# Substitutions in a minibinder against a Thermoprotei C2H2-type protein

The target is a C2H2-type domain-containing protein from Thermoprotei, a group of archaea.

Target sequence: MPSASALASKLVPYVARIAAGIRVDRKKIEEIAGPSMARIALEVIDRVVPWIVTTRNGLLRCGLCGKGPFTKRGLYLHLIRVHQADIRYMIEDELERLIKVMHTYGAWKI

Starting minibinder, 64 residues: MTREDFKRPKRIARSEEAYRAFLRDPEAFVRELRRRGLLPKMSDRTAINIMRWLFDRHQEELAQ

Modelled complex:
């Protein structure tokens, strides 16, 4: 299995695109994560995206620093340029947490 | 920025006293963390939102 750190780095552009409202091919995310991690990767994206974007009066703003308004492409570029490390850490932490939770659930599932 | 940069903030997020202080005045809270050298380089607004996310994660963990 890829490390949480390696997978998190690969997922940053997809999390940023989804937060900006740009279409993303789900199959590409599943390929990057691999069969065993595909479901977890999609869940991590769903958990992180709400924290990095806000919409105010129909306009996109960065959920981390509050800068905006942005176009879709403008927000994507802002997230990558300014917040890549922050987003990577959030993804990595969520990955590790969800893996641990699934492991615990498996141990307690009777 | 690295995982080690977030180690202290993540540990702080496990404290009930820290959480209450954060909810009372988030700006003062993050300014104090910065003064103590406990935050990576980031704006006050980003620090507030990262801390809010870390506290939220811990509160969710407690509810499990």
């Amino acid at each position: 299995m890829p490390s949480a750190s390696a997978l998190a780095s690969k997922l940053v552009p997809y999390v940023a695109r989804i937060a900006a409202g740009i279409r993303v091919d789900r199959k590409k995310i599943e390929e990057i994560a691999g069969p065993s991690m595909a479901r977890i990767a999609l869940e991590v994206i769903d958990r992180v995206v709400p924290w990095i974007v806000t919409t105010r009066n129909g306009l996109l703003r960065c959920g981390l620093c509050g800068k905006g308004p942005f176009t879709k492409r403008g927000l994507y570029l802002h997230l990558i340029r300014v917040h890549q490390a922050d987003i990577r850490y959030m993804i990595e932490d969520e990955l590790e947490r969800l893996i641990k939770v699934m492991h615990t659930y498996g141990a307690w599932k009777i | 920025m690295t995982r080690e940069d977030f180690k202290r903030p993540k540990r702080i997020a496990r404290s009930e006293e820290a959480y209450r202080a954060f909810l009372r005045d988030p700006e003062a809270f993050v300014r104090e963390l910065r003064r103590r050298g406990l935050l990576p380089k980031m704006s006050d607004r980003t620090a507030i939102n990262i801390m809010r996310w870390l506290f939220d994660r811990h509160q969710e963990e407690l509810a499990q």

The site on the target combines a loop (G63 to G66) with a helical surface, where hydrophobic W51, Y89 and M90 lie among acidic E92, D93, E94 and E96 and basic R47 and R97. All structures and outcomes here are computed, and none is a laboratory measurement. Each candidate is compared with its parent sequence, the best design up to that point.

## Helix 1 and helix 4

Binder F6, in helix 1, rests against target Y89, while the terminal Q64 grazes target R97. Would F6G with Q64E make binding worse or better?

Prediction: Far worse. The candidate has no reliable modelled pose. Glycine removes the aromatic ring and tends to loosen helices, so F6G is the likelier cause, though the substitutions are not tested apart.

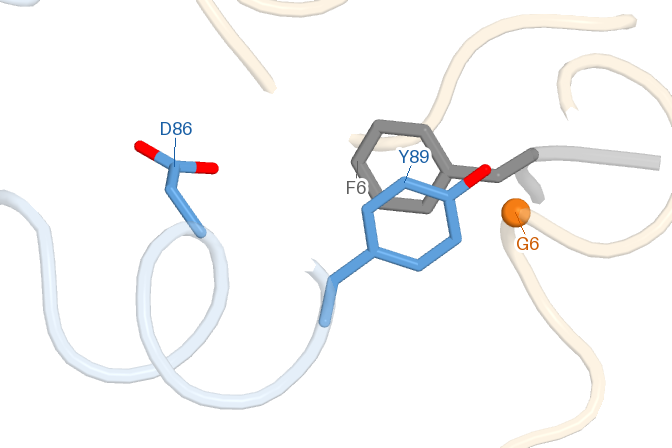
F6G near target D86 and Y89, with the old side chain gray, the new residue orange and target residues blue. Only one of the repeated predictions is pictured each time, with dashes for its possible hydrogen bonds; only those that persist from model to model count as bonds in the text.

In binder helix 4, N49 hydrogen-bonds to the backbone of target G63 and L64, and E60 forms salt bridges with target R47 and R97. Would passing over N49L with E60W mean missing a better binder?

Prediction: No, computed binding declines sharply. L49 lies against target W51 and L64, and W60 against target R97 and V101. Leucine's side chain cannot hydrogen-bond to the loop, a plausible cost, but the share of each substitution is unknown.

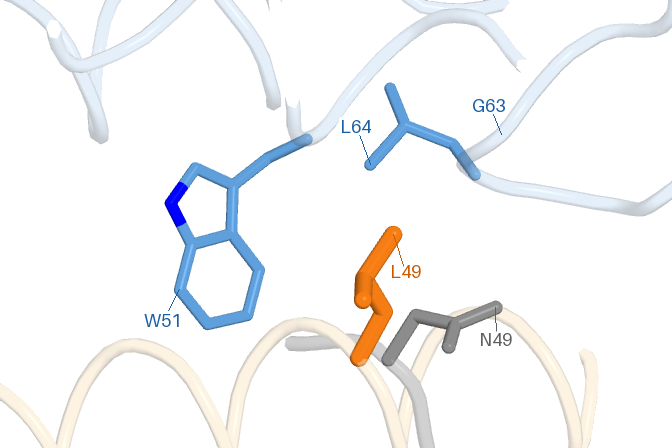
N49L with target W51, G63 and L64.

Binder F6 sits against target Y89, which L54 in helix 4 only brushes. How does binding shift, if at all, with F6K and L54Q?

Prediction: It shifts far downward, and no dependable pose emerges. Both substitutions replace hydrophobic side chains with polar ones, suggesting that Y89 prefers nonpolar neighbors.

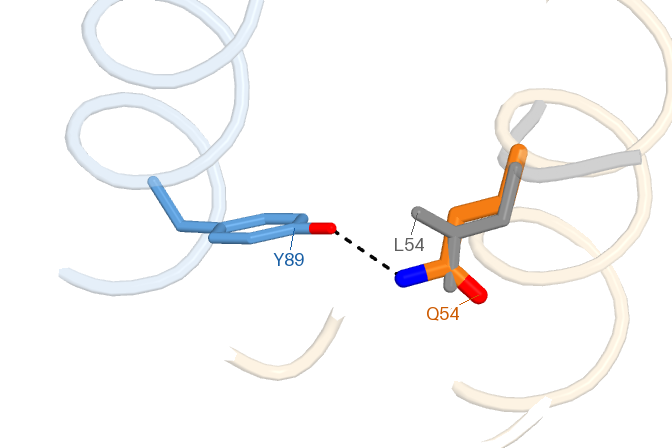
L54Q beside target Y89.

Binder R3, in helix 1, pairs with target E92 and E96, and binder E60 with target R47 and R97. True or false: R3H with E60H strengthens binding?

Prediction: False; modelled binding weakens. H3 touches and hydrogen-bonds to E92, while H60 finds no lasting partner. Histidine is short and mostly neutral, so salt bridges given up for little return may explain the decline.

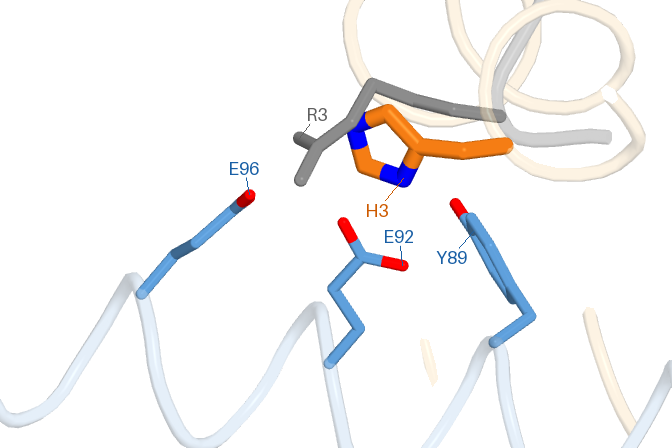
R3H with target Y89, E92 and E96.

## The middle of helix 4 and the target loop

Binder W53, midway along helix 4, nestles among target W51, Y89, M90 and D93. After W53Y, does binding go down, go up or stay level?

Prediction: It goes up, and W53Y enters the parent sequence. Y53 contacts target W51, M90 and E94 and hydrogen-bonds to D93 and E94. Binder L54 also settles against target Y89, although E60 loses its bridge to target R97. Tyrosine probably suits this mixed patch by offering a ring to the hydrophobic residues and a hydroxyl to the acids.

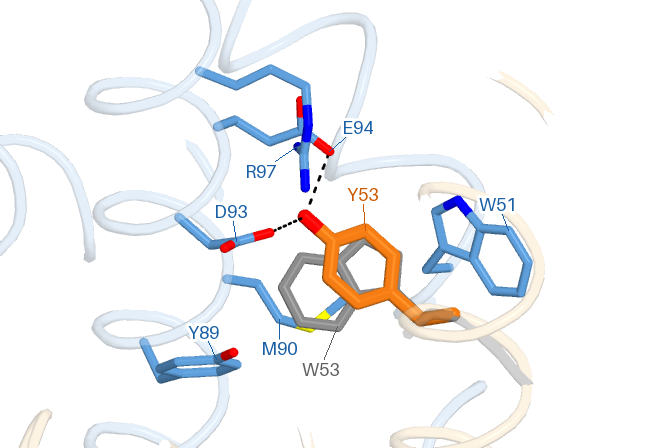
W53Y among target W51, Y89, M90, D93 and E94.

Binder Y53 holds those contacts, while M42, in a loop, skims target D86. Does M42H with Y53N make the binder stickier?

Prediction: No, it is expected to be much less sticky, and its placement becomes uncertain. Asparagine is polar but lacks tyrosine's reach and broad ring, which probably matters here, though M42H may contribute.

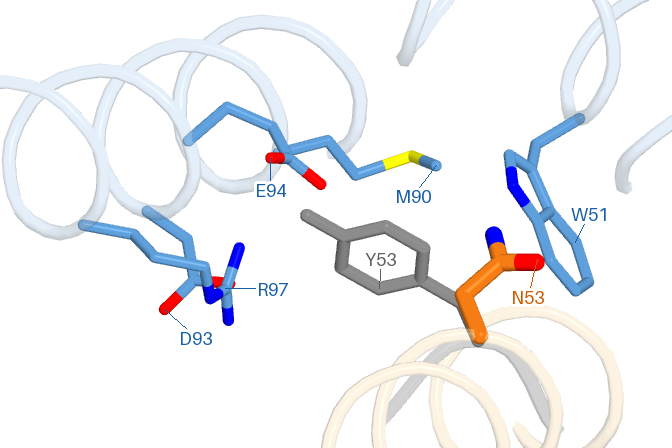
Y53N, overlaid on the parent's pose, with target W51, M90, D93 and E94.

Binder N49 bonds to the backbone of target G63 and L64, while Q59, later in helix 4, has no regular target contact. Would N49Q with Q59L make binding worse or better?

Prediction: Better, and both are carried forward. Q49 hydrogen-bonds to the backbone of target W51 and G63 and lies against G63 and L64, while binder T46 gains contact with target H83. L59 stays out of contact. The longer amide's reach is the more visible explanation, but neither substitution is tested alone.

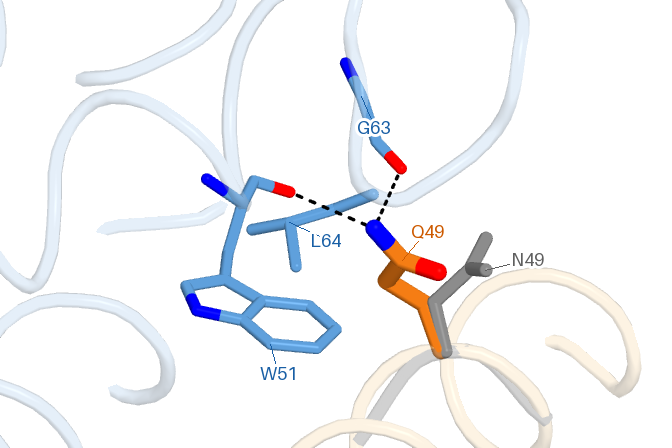
N49Q with target W51, G63 and L64.

## Charged side chains around the interface

Binder D56, in helix 4, leans on target W51. Would dropping D56K from the panel mean missing a better binder?

Prediction: No, computed binding declines. K56 still touches W51, so lost packing there is no explanation. Charge may be responsible, since lysine adds positive charge between binder R52 and R57, on a stretch that approaches target R47.

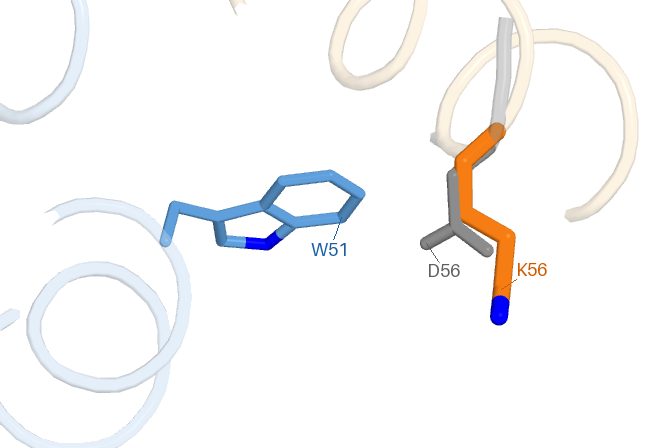
D56K beside target W51.

In binder helix 1, D5 has no lasting target contact, and K10 forms a salt bridge with target D93, close to target R97. What shift in binding, if any, comes with D5E and K10R?

Prediction: A large downward shift. R10 keeps the D93 bridge, adds one to target E96 and remains near R97, while E5 stays unengaged. The contacts do not explain the loss.

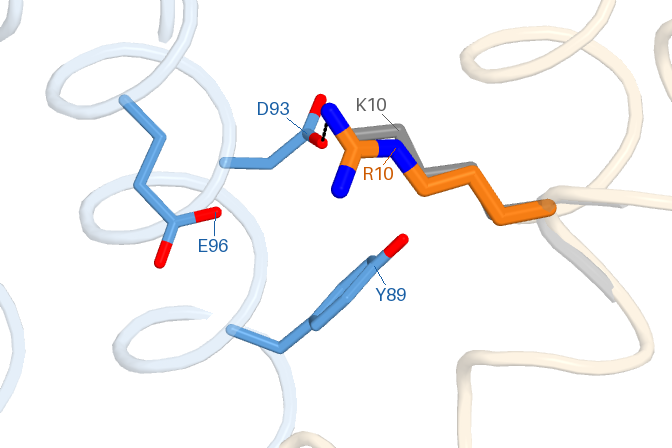
K10R with target Y89, D93 and E96.

Binder E60, late in helix 4, forms a salt bridge with target R47. True or false: E60A strengthens binding?

Prediction: False; modelled binding gets weaker. A60 makes no sustained contact with the target. The likely cost is removing the bridge while offering nothing in its place.

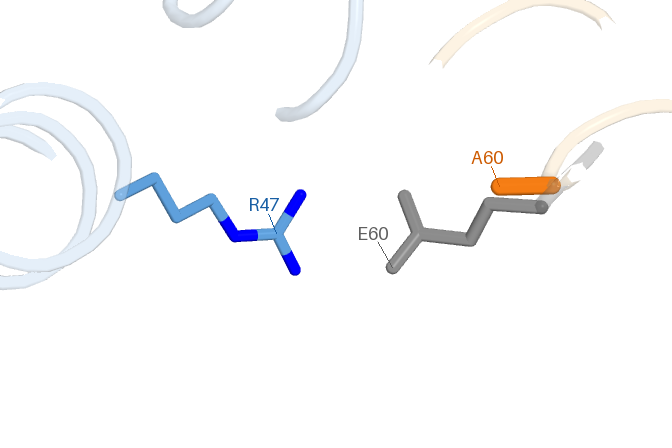
E60A near target R47.

Binder R45, early in helix 4, rests on C65 in the target loop. After R45K, does binding fall, rise or hold?

Prediction: It holds about level, and the parent sequence keeps R45. K45 also rests on C65, although binder R3 loses its bridge to target E92. Either long, basic side chain seems adequate here.

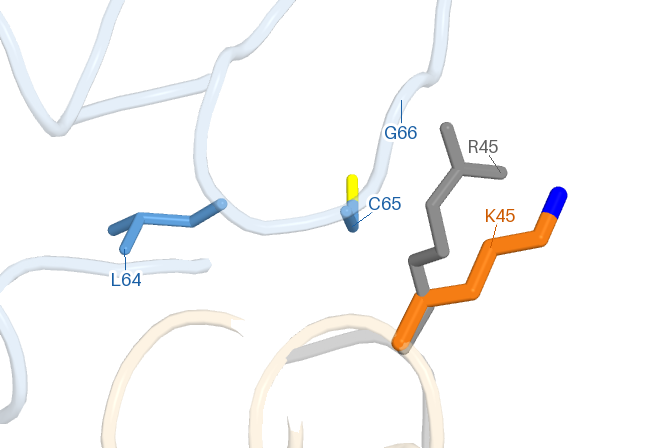
R45K with target L64, C65 and G66.

Binder D5 has no steady partner on the target, and D56 touches target W51. Does D5E with D56K make the binder stickier?

Prediction: No, it is expected to be less sticky. E5 remains unengaged and K56 keeps the W51 contact. The result resembles D56K alone, hinting that D5E matters little and that K10R drives the earlier large loss, though that is unproven.

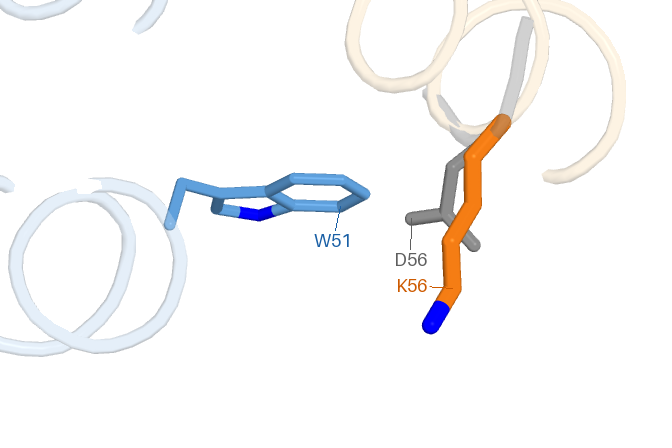
D56K next to target W51.

## The C-terminal half of helix 4

Binder M42 grazes target D86. Binder R57 forms a salt bridge with target E94, hydrogen-bonds to the backbone of target R47, and lies against R47 and R97 despite their like charge. Would M42Y with R57Y make binding worse or better?

Prediction: Far worse, with no trustworthy pose. Tyrosine cannot replace arginine's charge pairing with E94, which is a plausible cause. However, both candidates that alter M42 lose their pose, so that position may matter too.

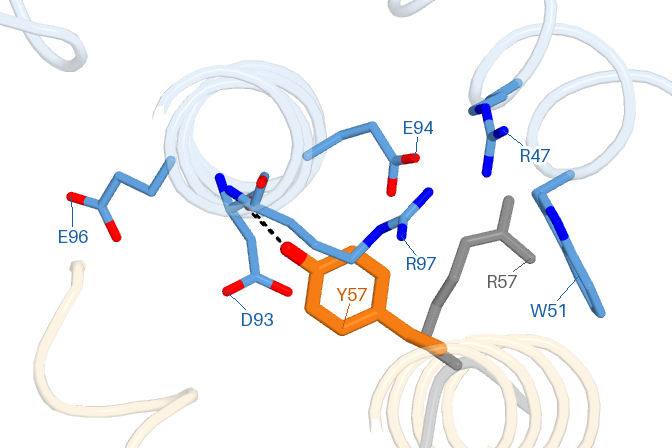
R57Y with target R47, W51, E94 and R97.

Binder Y53 spans target W51, M90, D93 and E94, and binder D56 also meets W51. Would leaving out the candidate with Y53L and D56E mean missing a better binder?

Prediction: No, computed binding falls steeply, and the binder cannot be placed reliably. D56E preserves the charge, whereas Y53L removes both ring and hydroxyl. Together with the Y53N candidate, this suggests that position 53 needs an aromatic residue, although each comes with a second substitution.

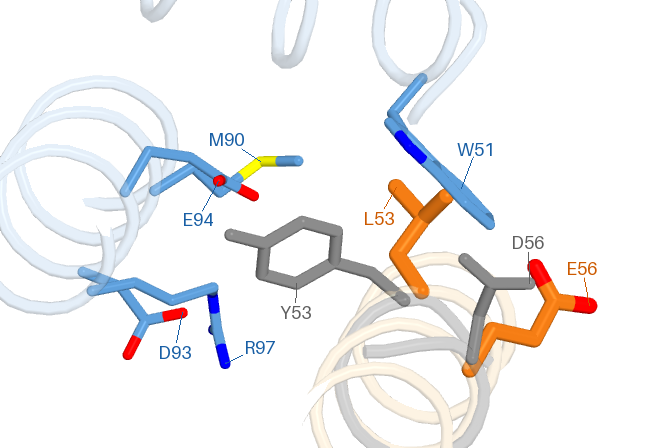
Y53L and D56E, overlaid on the parent's pose, with target W51, M90, D93 and E94.

Binder L54 lies against target Y89, and E60 pairs with target R47. How does binding shift, if at all, with L54M and E60W?

Prediction: It shifts upward, and both join the parent sequence. M54 keeps the Y89 contact, and W60 lies against target R47 and R97. Binder Y53 gains contact with Y89 and a hydrogen bond to the backbone of target M90, which binder I50 no longer touches, and binder E61 reaches R97.

Tryptophan's broad face suits arginine, so it may repay the lost bridge where alanine and histidine do not. Flexible methionine could also help. E60W appears in an earlier, much poorer candidate with N49L, so either N49L causes that loss or tryptophan's value depends on its surroundings.

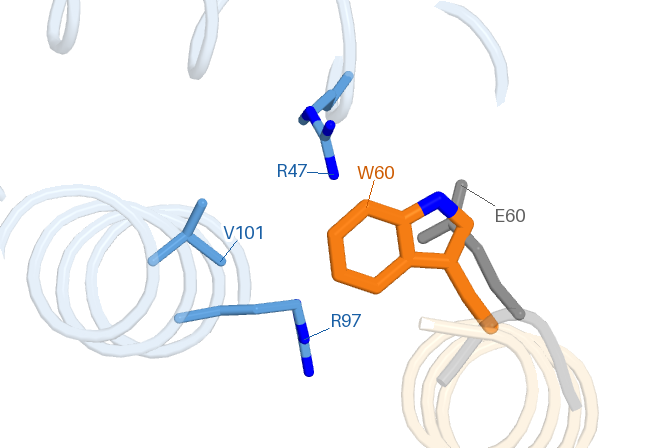
E60W with target R47, R97 and V101.

In this parent sequence, binder D56 still leans on target W51. True or false: D56K strengthens binding here?

Prediction: False; modelled binding gets far weaker. K56 stays on W51, but binder Q49 stops pressing against target G63, and binder Y53 loses its bond to the target M90 backbone. Every candidate carrying D56K declines, consistent with positive charge being unwelcome here.

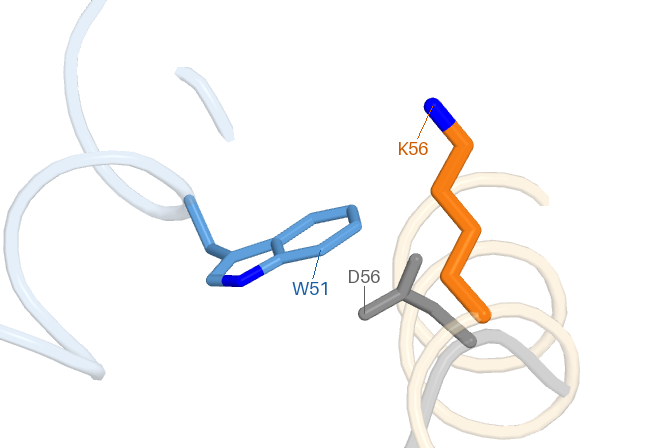
D56K alongside target W51.

## The whole interface

The best design carries N49Q, W53Y, L54M, Q59L and E60W. It is predicted to bind far better than the starting design, and its interface is modelled with confidence.

Final sequence: MTREDFKRPKRIARSEEAYRAFLRDPEAFVRELRRRGLLPKMSDRTAIQIMRYMFDRHLWELAQ

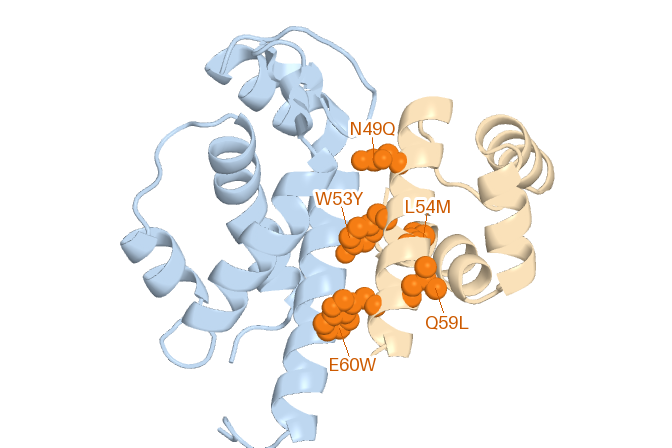
The final complex, with the target pale blue, the binder pale orange and side chains that differ from the start as orange spheres.

The predictions favor an interface carried by binder helix 4. Tyrosine at 53, the only gain isolated by a single substitution, serves both the target's hydrophobic patch and its acids D93 and E94. With support only from paired substitutions, they also favor glutamine at 49 for the target backbone, a nonpolar residue at 54 for target Y89, arginine at 57 for target E94, and tryptophan at 60 for target R47 and R97. Aspartate is preferred over lysine at 56, while 45 accepts arginine or lysine. In helix 1, they favor keeping R3 and K10 opposite the target's acids and F6 against target Y89.

The predictions argue against lysine at 56 and against removing the salt bridge at 60 without a replacement contact. Less directly, they disfavor losing the ring at 6 or 53, placing leucine at 49 or arginine at 10, and replacing M42.